Side-chain replacements in an antibody Fv against bacterial thioredoxin

A tryptophan just ahead of the active-site cysteines is the landmark of this site on bacterial thioredoxin, the target. The binder is an antibody Fv. All structures and binding effects here are model predictions, so experiments might show something different.

Target sequence: MPTVELTKENFEQTVTGSEIVLIDFWTGWCGPCRMFGPVYEKAAERHQDIVFGKVDTEAQPELAGAFQISSIPTLMAVRDRTVLYAQPGALPPQALEELIARIRSVDMDDVHRQAATRAAERN

Starting Fv: VH: QVQLVESGGGVVRPGRSLRLSCAASGFTVSDYDMNWVRQAPGKGLEWVAYIEKKSDLKYYRDSVKGRFTISRDDSKNTLYLQMNSLRTEDTAVYYCAREDDFEKESGFDYYTMAVWGLGTTVTVSS VL: DIVMTQSPLSLSVTPGEPASISCRSSQSLQLSEDDSLLDWYLQKPGHSPQLLIYLASNRYSGVPDRFSGSGSGTEYTLKISRVEAEDVGVYYCMQQVEYPLTFGQGTKLEIK

Structure prediction before any mutation:
Amino acid sequence: MPTVELTKENFEQTVTGSEIVLIDFWTGWCGPCRMFGPVYEKAAERHQDIVFGKVDTEAQPELAGAFQISSIPTLMAVRDRTVLYAQPGALPPQALEELIARIRSVDMDDVHRQAATRAAERN
Amino acid sequence: QVQLVESGGGVVRPGRSLRLSCAASGFTVSDYDMNWVRQAPGKGLEWVAYIEKKSDLKYYRDSVKGRFTISRDDSKNTLYLQMNSLRTEDTAVYYCAREDDFEKESGFDYYTMAVWGLGTTVTVSS
Amino acid sequence: DIVMTQSPLSLSVTPGEPASISCRSSQSLQLSEDDSLLDWYLQKPGHSPQLLIYLASNRYSGVPDRFSGSGSGTEYTLKISRVEAEDVGVYYCMQQVEYPLTFGQGTKLEIK
Repeated sequence: MPTVELTKENFEQTVTGSEIVLIDFWTGWCGPCRMFGPVYEKAAERHQDIVFGKVDTEAQPELAGAFQISSIPTLMAVRDRTVLYAQPGALPPQALEELIARIRSVDMDDVHRQAATRAAERN
Repeated sequence: QVQLVESGGGVVRPGRSLRLSCAASGFTVSDYDMNWVRQAPGKGLEWVAYIEKKSDLKYYRDSVKGRFTISRDDSKNTLYLQMNSLRTEDTAVYYCAREDDFEKESGFDYYTMAVWGLGTTVTVSS
Repeated sequence: DIVMTQSPLSLSVTPGEPASISCRSSQSLQLSEDDSLLDWYLQKPGHSPQLLIYLASNRYSGVPDRFSGSGSGTEYTLKISRVEAEDVGVYYCMQQVEYPLTFGQGTKLEIK
């Protein structure tokens, strides 16, 4: 059971409790979601240091609404509480591995420095 | 060697029940997504119900929800369709179908109905 | 529900001549830029349906190369380059984008 069901009750704890969290916004009657699900599950087995979350958008309409999910599947990547990726569409295995590699390679000190710089600017 | 054989069809009056069986050979039924599809006399194909492999996730067309139940029995390697409160519009040949997995060059798995049974006829009339 | 509309509903073809069957959907069937969730089936007289084409353009195992599928978005076409007597039957398109799964009305192919 390498993937984690995310609900409005456990979402914040899950996202803040791990360095990297991926989130698959999906639903069961969706054909493209049926195709992406296995790709996502296999990646979760290979990357056990990453939390692979799943949000059933019909069961969790508040979460889907909070992230303005208008198309499924949508994949989101969060690192250090910062959203680094949010795109609709299913990714094939190679593209998902490339995305994960990019997320791991981000200089998070630079990301936070840029955020601090913007917050410090008054005008 | 892969084969699906439906049985349990017959002639019944409205309001009665029938249970259709789909006996699988050459594979384990719980390893595959399975469907029931029907065809009224002289009409086209109409999807009826779906059951996901290795789980009890099920979908039904609206006109049969609450009346029909798809299920499987792994010990008998058989798919079932329990049909309650039958109506004349349920008259059809009923096929079971196994979804096969088709790998694309892009790396996605695609599933669609590739193995079909022989069909069993259900007639609902007064 | 996604409505699938086939045309023509009936087709008579001289053996050796081409045939073309259209299928329109009430909404896009695109999975990706290259893939559409649409399948084609043939039901020969007195037989169960058989898969011909999956993902709009991929021939199922054993299907002759005279059969080809194309299309994207809401418009799809099945072509038979040279019709043979064994191709007689009713052709159905089916969408896999959402439940309920839905078929077109069917196109009956006959030999002149």

Numbering runs sequentially along each chain. Binder residues are marked heavy or light, and unmarked residues belong to the target. Each mutant is built on and compared with the reference, the best design so far.

1. Q: Heavy D109, in CDR-H3, forms a salt bridge with K42. What does heavy D109->W mean for target engagement? A: Probably no change. The tryptophan rests against P38, and heavy Y111 now meets R34. The added packing may offset the lost charge pair. The starting design remains the reference.

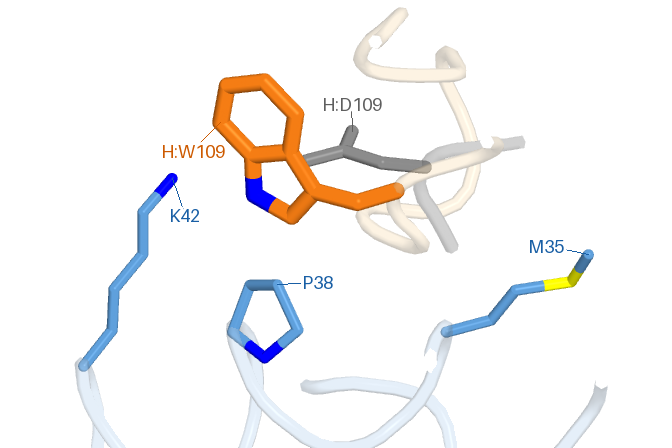
Heavy D109->W with M35, P38 and K42, showing the old side chain in gray, the new one in orange and target residues in blue. These views use one predicted model apiece and draw its polar contacts as dashes; some don't hold up in repeat predictions, and the text doesn't count them.

2. Q: How does heavy D109->Y, replacing the same partner of K42, affect the bound state? A: The predicted bound state is essentially unaltered. Tyrosine lies along K42 and hydrogen-bonds to it, plausibly an even trade for the salt bridge. The aspartate stays.

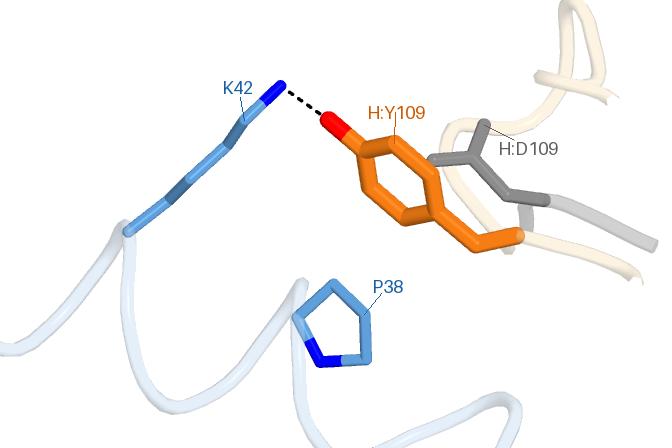
Heavy D109->Y with target P38 and K42.

3. Q: Light Y99, in CDR-L3, lies against W29, shares a backbone hydrogen bond with it and also hydrogen-bonds to R34. Does light Y99->F make a better or a worse binder? A: A better binder, by prediction, and the new reference. Phenylalanine preserves the W29 contacts and packs against R34 instead of hydrogen-bonding to it. Since R34 already pairs with heavy D33 and heavy E99, the hydroxyl may not have repaid the cost of shedding its water.

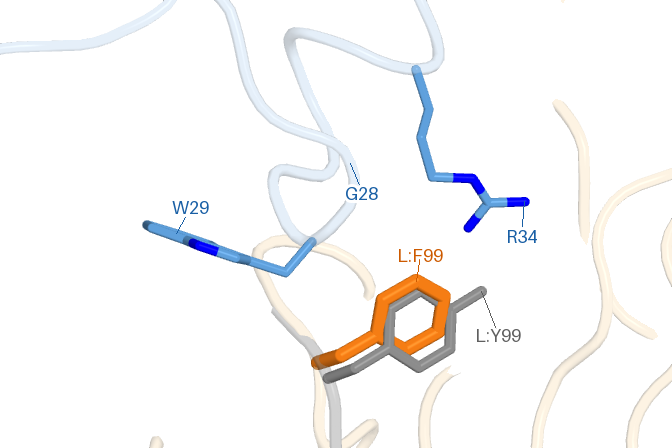
Light Y99->F with target G28, W29 and R34.

4. Q: With light F99 in place, heavy D109 still pairs with K42. Is heavy D109->Y neutral for binding in this setting? A: Yes, it is computed to be neutral, and is not kept. The ring covers P38 and K42 and the hydroxyl bonds to K42, which again seems only to compensate for the salt bridge.

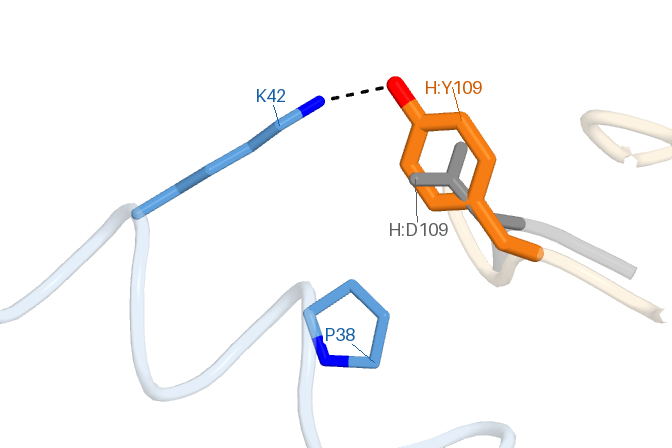
Heavy D109->Y beside target P38 and K42.

5. Q: Heavy L57, in CDR-H2, only grazes G28, while light V97, in CDR-L3, makes a backbone-to-backbone hydrogen bond with G31. Is heavy L57->R + light V97->W harmful or helpful to the complex? A: Helpful, by a large predicted margin, and both replacements join the reference. The arginine lies against W26 and forms a salt bridge with D56. The tryptophan keeps the G31 bond and adds packing against P32, and heavy Y59 gains a hydrogen bond to E58. Charge pairing and ring-on-proline contact could both contribute, but this mutant cannot separate them.

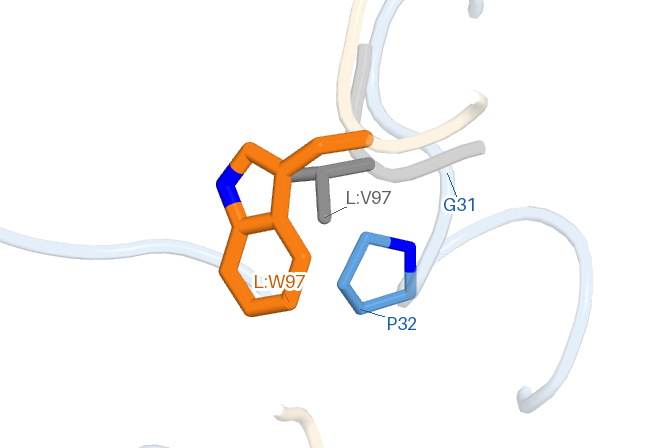
Light V97->W with target G31 and P32.

6. Q: Light Q96, in CDR-L3, just brushes G31 and R34. What follows for engagement from light Q96->S? A: Probably no change, so the glutamine stays. Serine retains only a faint contact with G31, and neither side chain appears to supply much of the interface.

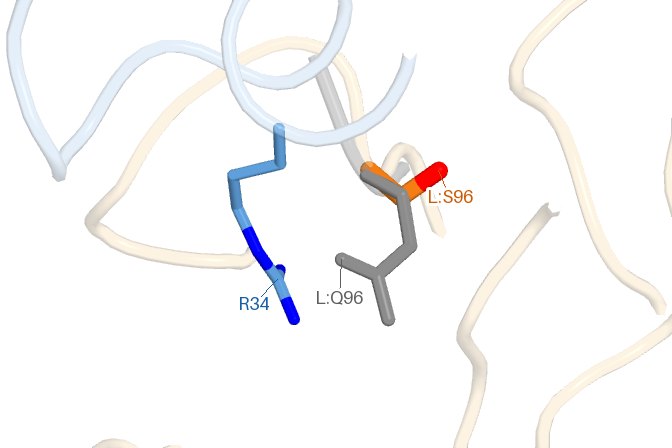
Light Q96->S with target R34.

7. Q: Heavy R57 rests on W26 and pairs with D56. How would you characterise the impact of heavy R57->F on the bound state? A: The modelled bound state is destabilised, and arginine is retained. Phenylalanine settles against G28 instead, and the bond from heavy Y59 to E58 disappears. This acidic patch likely prefers a long, positive side chain to a neutral ring.

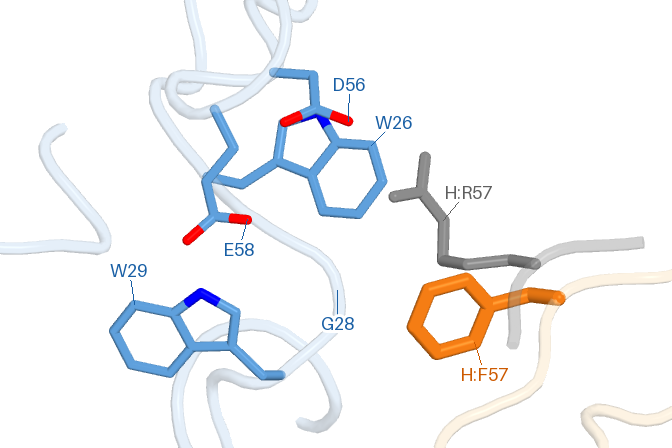
Heavy R57->F with target W26, G28, W29, D56 and E58.

8. Q: Heavy D33, in CDR-H1, forms a salt bridge with R34, while heavy D109 now only skims M35 and P38. Does heavy D33->E + heavy D109->F give a better or a worse binder? A: Neither; predicted binding stays comparable, and the reference stands. Glutamate preserves the salt bridge, phenylalanine meets P38 and K42, and heavy Y111 reaches P38. Extra packing here seems to add little, though opposing effects of the two replacements cannot be excluded.

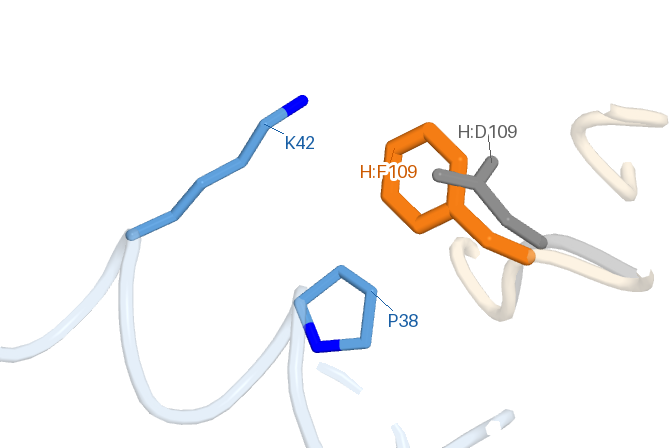
Heavy D109->F with target P38 and K42.

9. Q: Is heavy D33->N, which removes a negative charge paired with R34, a neutral change for binding? A: Yes, it is predicted to be, and it is not carried forward. Asparagine loses the salt bridge and hardly reaches R34. Heavy E99 may offer that arginine enough countercharge by itself.

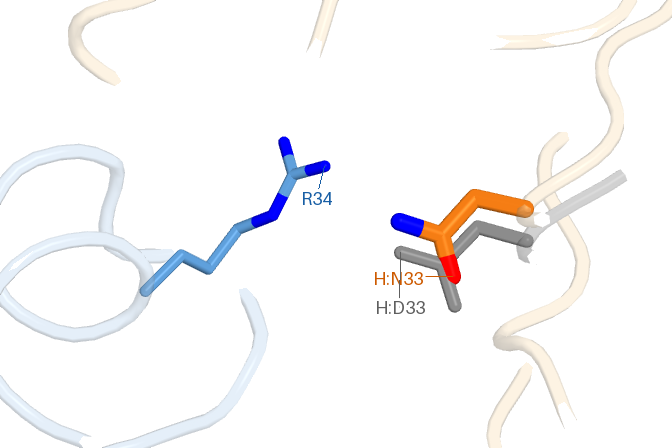
Heavy D33->N with target R34.

10. Q: Heavy K104, in CDR-H3, has no lasting contact with the target. Does heavy K104->T help or harm the complex? A: It is predicted to help, and this mutant becomes the reference. Threonine makes no lasting contact either, so the contacts do not explain the gain. An effect on loop shape or overall charge is possible.

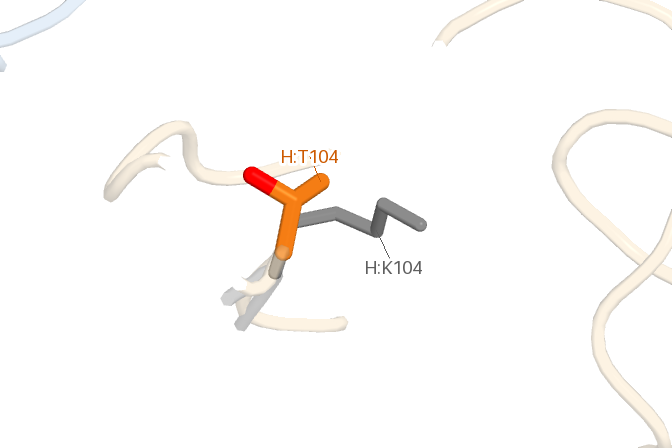
Heavy K104->T, with no target residue near enough to draw.

11. Q: Heavy Y59, in CDR-H2, lies against G28, W29 and E58, and hydrogen-bonds to E58 and the backbone of G28 and W29. What is the consequence of heavy Y59->L for engagement? A: Probably none of note, and tyrosine stays. Leucine keeps only the packing against W29, which suggests that covering this tryptophan matters more than the hydrogen bonds. Light L37 also loses a contact with G31.

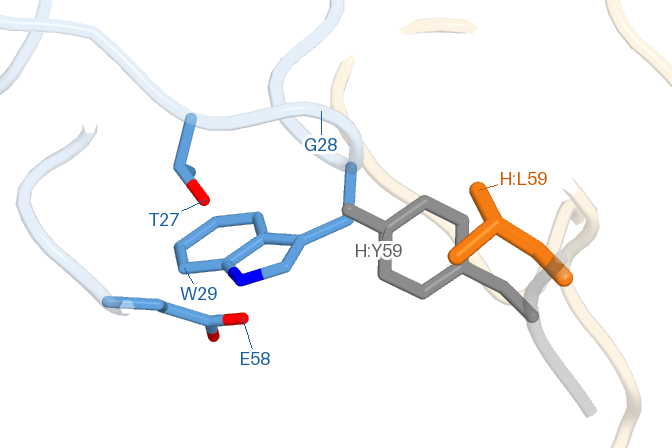
Heavy Y59->L with target T27, G28, W29 and E58.

12. Q: Light L31, in CDR-L1, touches P32 and M35, while light L55, in CDR-L2, has no consistent target contact. What does light L31->I + light L55->F do to the bound state? A: Its computed stability is about the same, so neither is adopted. Isoleucine keeps the old contacts and adds A90, and phenylalanine reaches M35. That methionine may already be too well covered to reward more packing.

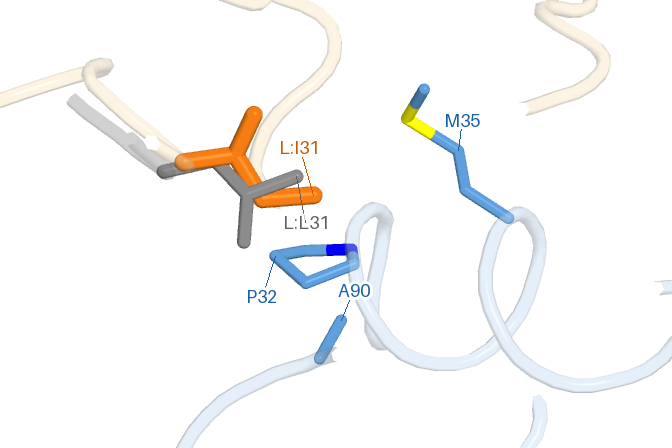
Light L31->I with target P32, M35 and A90.

13. Q: Heavy F108, in CDR-H3, sits among M35, F36, V39, A90, L91 and P92. Is the binder better or worse with heavy F108->R? A: Neither; binding is expected to stay comparable, and phenylalanine remains. Arginine still touches M35, V39 and P92, and hydrogen-bonds to the A90 backbone. Its aliphatic stem probably stands in for part of the ring, with the new bond making up the difference.

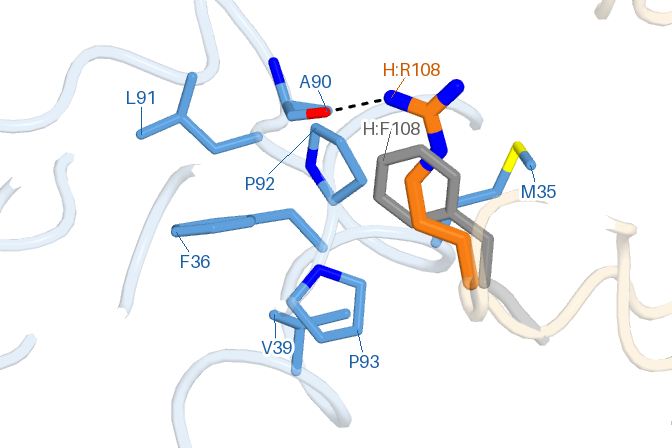
Heavy F108->R with target M35, F36, V39, A90, L91, P92 and P93.

14. Q: Light L37, in CDR-L1, nestles against G31, P32 and M35. Is light L37->S neutral as far as binding goes? A: No, it is predicted to be detrimental, so leucine is kept. Serine loses steady contact with the target, although heavy Y111 gains contact with R34. A short, polar side chain likely leaves the nonpolar start of this target helix poorly covered.

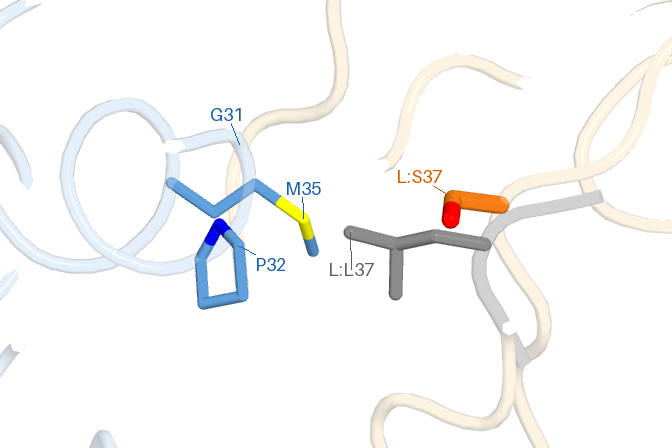
Light L37->S with target G31, P32 and M35.

15. Q: Heavy Y59 packs and hydrogen-bonds with G28, W29 and E58. Is heavy Y59->G harmful or helpful to the complex? A: Harmful, in the model, and the reference is unchanged. Glycine holds no steady contact. Since leucine is tolerated here, lost bulk against W29 is the likely cause, perhaps along with a looser backbone.

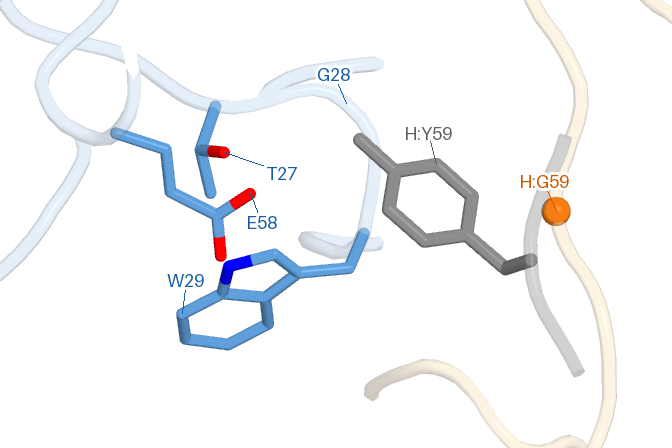
Heavy Y59->G with target T27, G28, W29 and E58.

16. Q: Heavy D33 still pairs with R34. What would heavy D33->Q do to engagement? A: Probably leave it unchanged, so aspartate stays. Glutamine only grazes R34, while heavy D109 comes to rest against P38. As with asparagine, this salt bridge appears dispensable while heavy E99 is present.

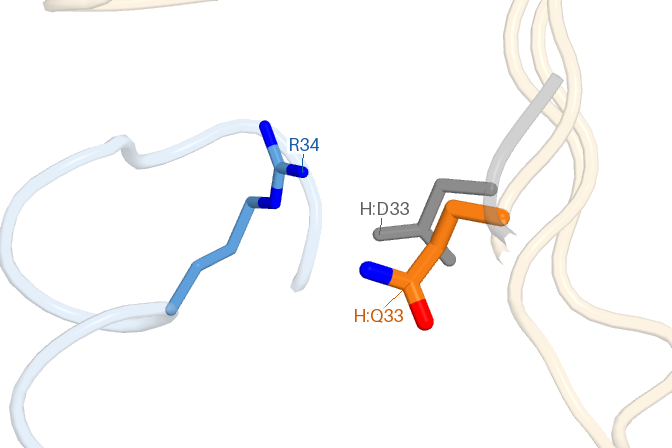
Heavy D33->Q with target R34.

The best design overall is mutant 10, which carries heavy L57->R + heavy K104->T + light V97->W + light Y99->F. It is predicted to bind far better than the start, and its interface is modelled with confidence.

Final Fv: VH: QVQLVESGGGVVRPGRSLRLSCAASGFTVSDYDMNWVRQAPGKGLEWVAYIEKKSDRKYYRDSVKGRFTISRDDSKNTLYLQMNSLRTEDTAVYYCAREDDFETESGFDYYTMAVWGLGTTVTVSS VL: DIVMTQSPLSLSVTPGEPASISCRSSQSLQLSEDDSLLDWYLQKPGHSPQLLIYLASNRYSGVPDRFSGSGSGTEYTLKISRVEAEDVGVYYCMQQWEFPLTFGQGTKLEIK

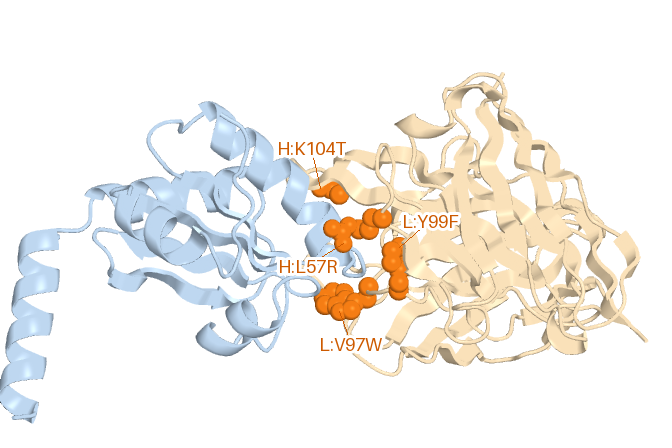
The whole final complex, with the target in pale blue, the binder in pale orange and side chains that differ from the start as orange spheres.

Against this target, the predictions favor nonpolar cover over W29, P32 and M35. Around W29, that means phenylalanine over tyrosine at light 99 and a bulky side chain, tyrosine or leucine, at heavy 59. Leucine at light 37 covers P32 and M35 alongside light L31, while backbone hydrogen bonds from light 97 and light 99 hold G31 and W29. The predictions also favor arginine at heavy 57, which rests on W26 and pairs with D56 and E58 in the final design. It comes together with tryptophan at light 97 against P32, whose separate share is untested. Threonine is preferred to lysine at heavy 104, for reasons the contacts do not reveal.

Other positions allow more freedom. Heavy 33 accepts an acid or an amide while heavy E99 and heavy Y50 attend to R34, heavy 108 accepts phenylalanine or arginine, and aromatic rings at heavy 109 bring no clear gain. The changes to avoid, by prediction, are trading heavy R57 for a neutral ring, shrinking light L37 to a small polar residue and stripping the side chain from heavy 59.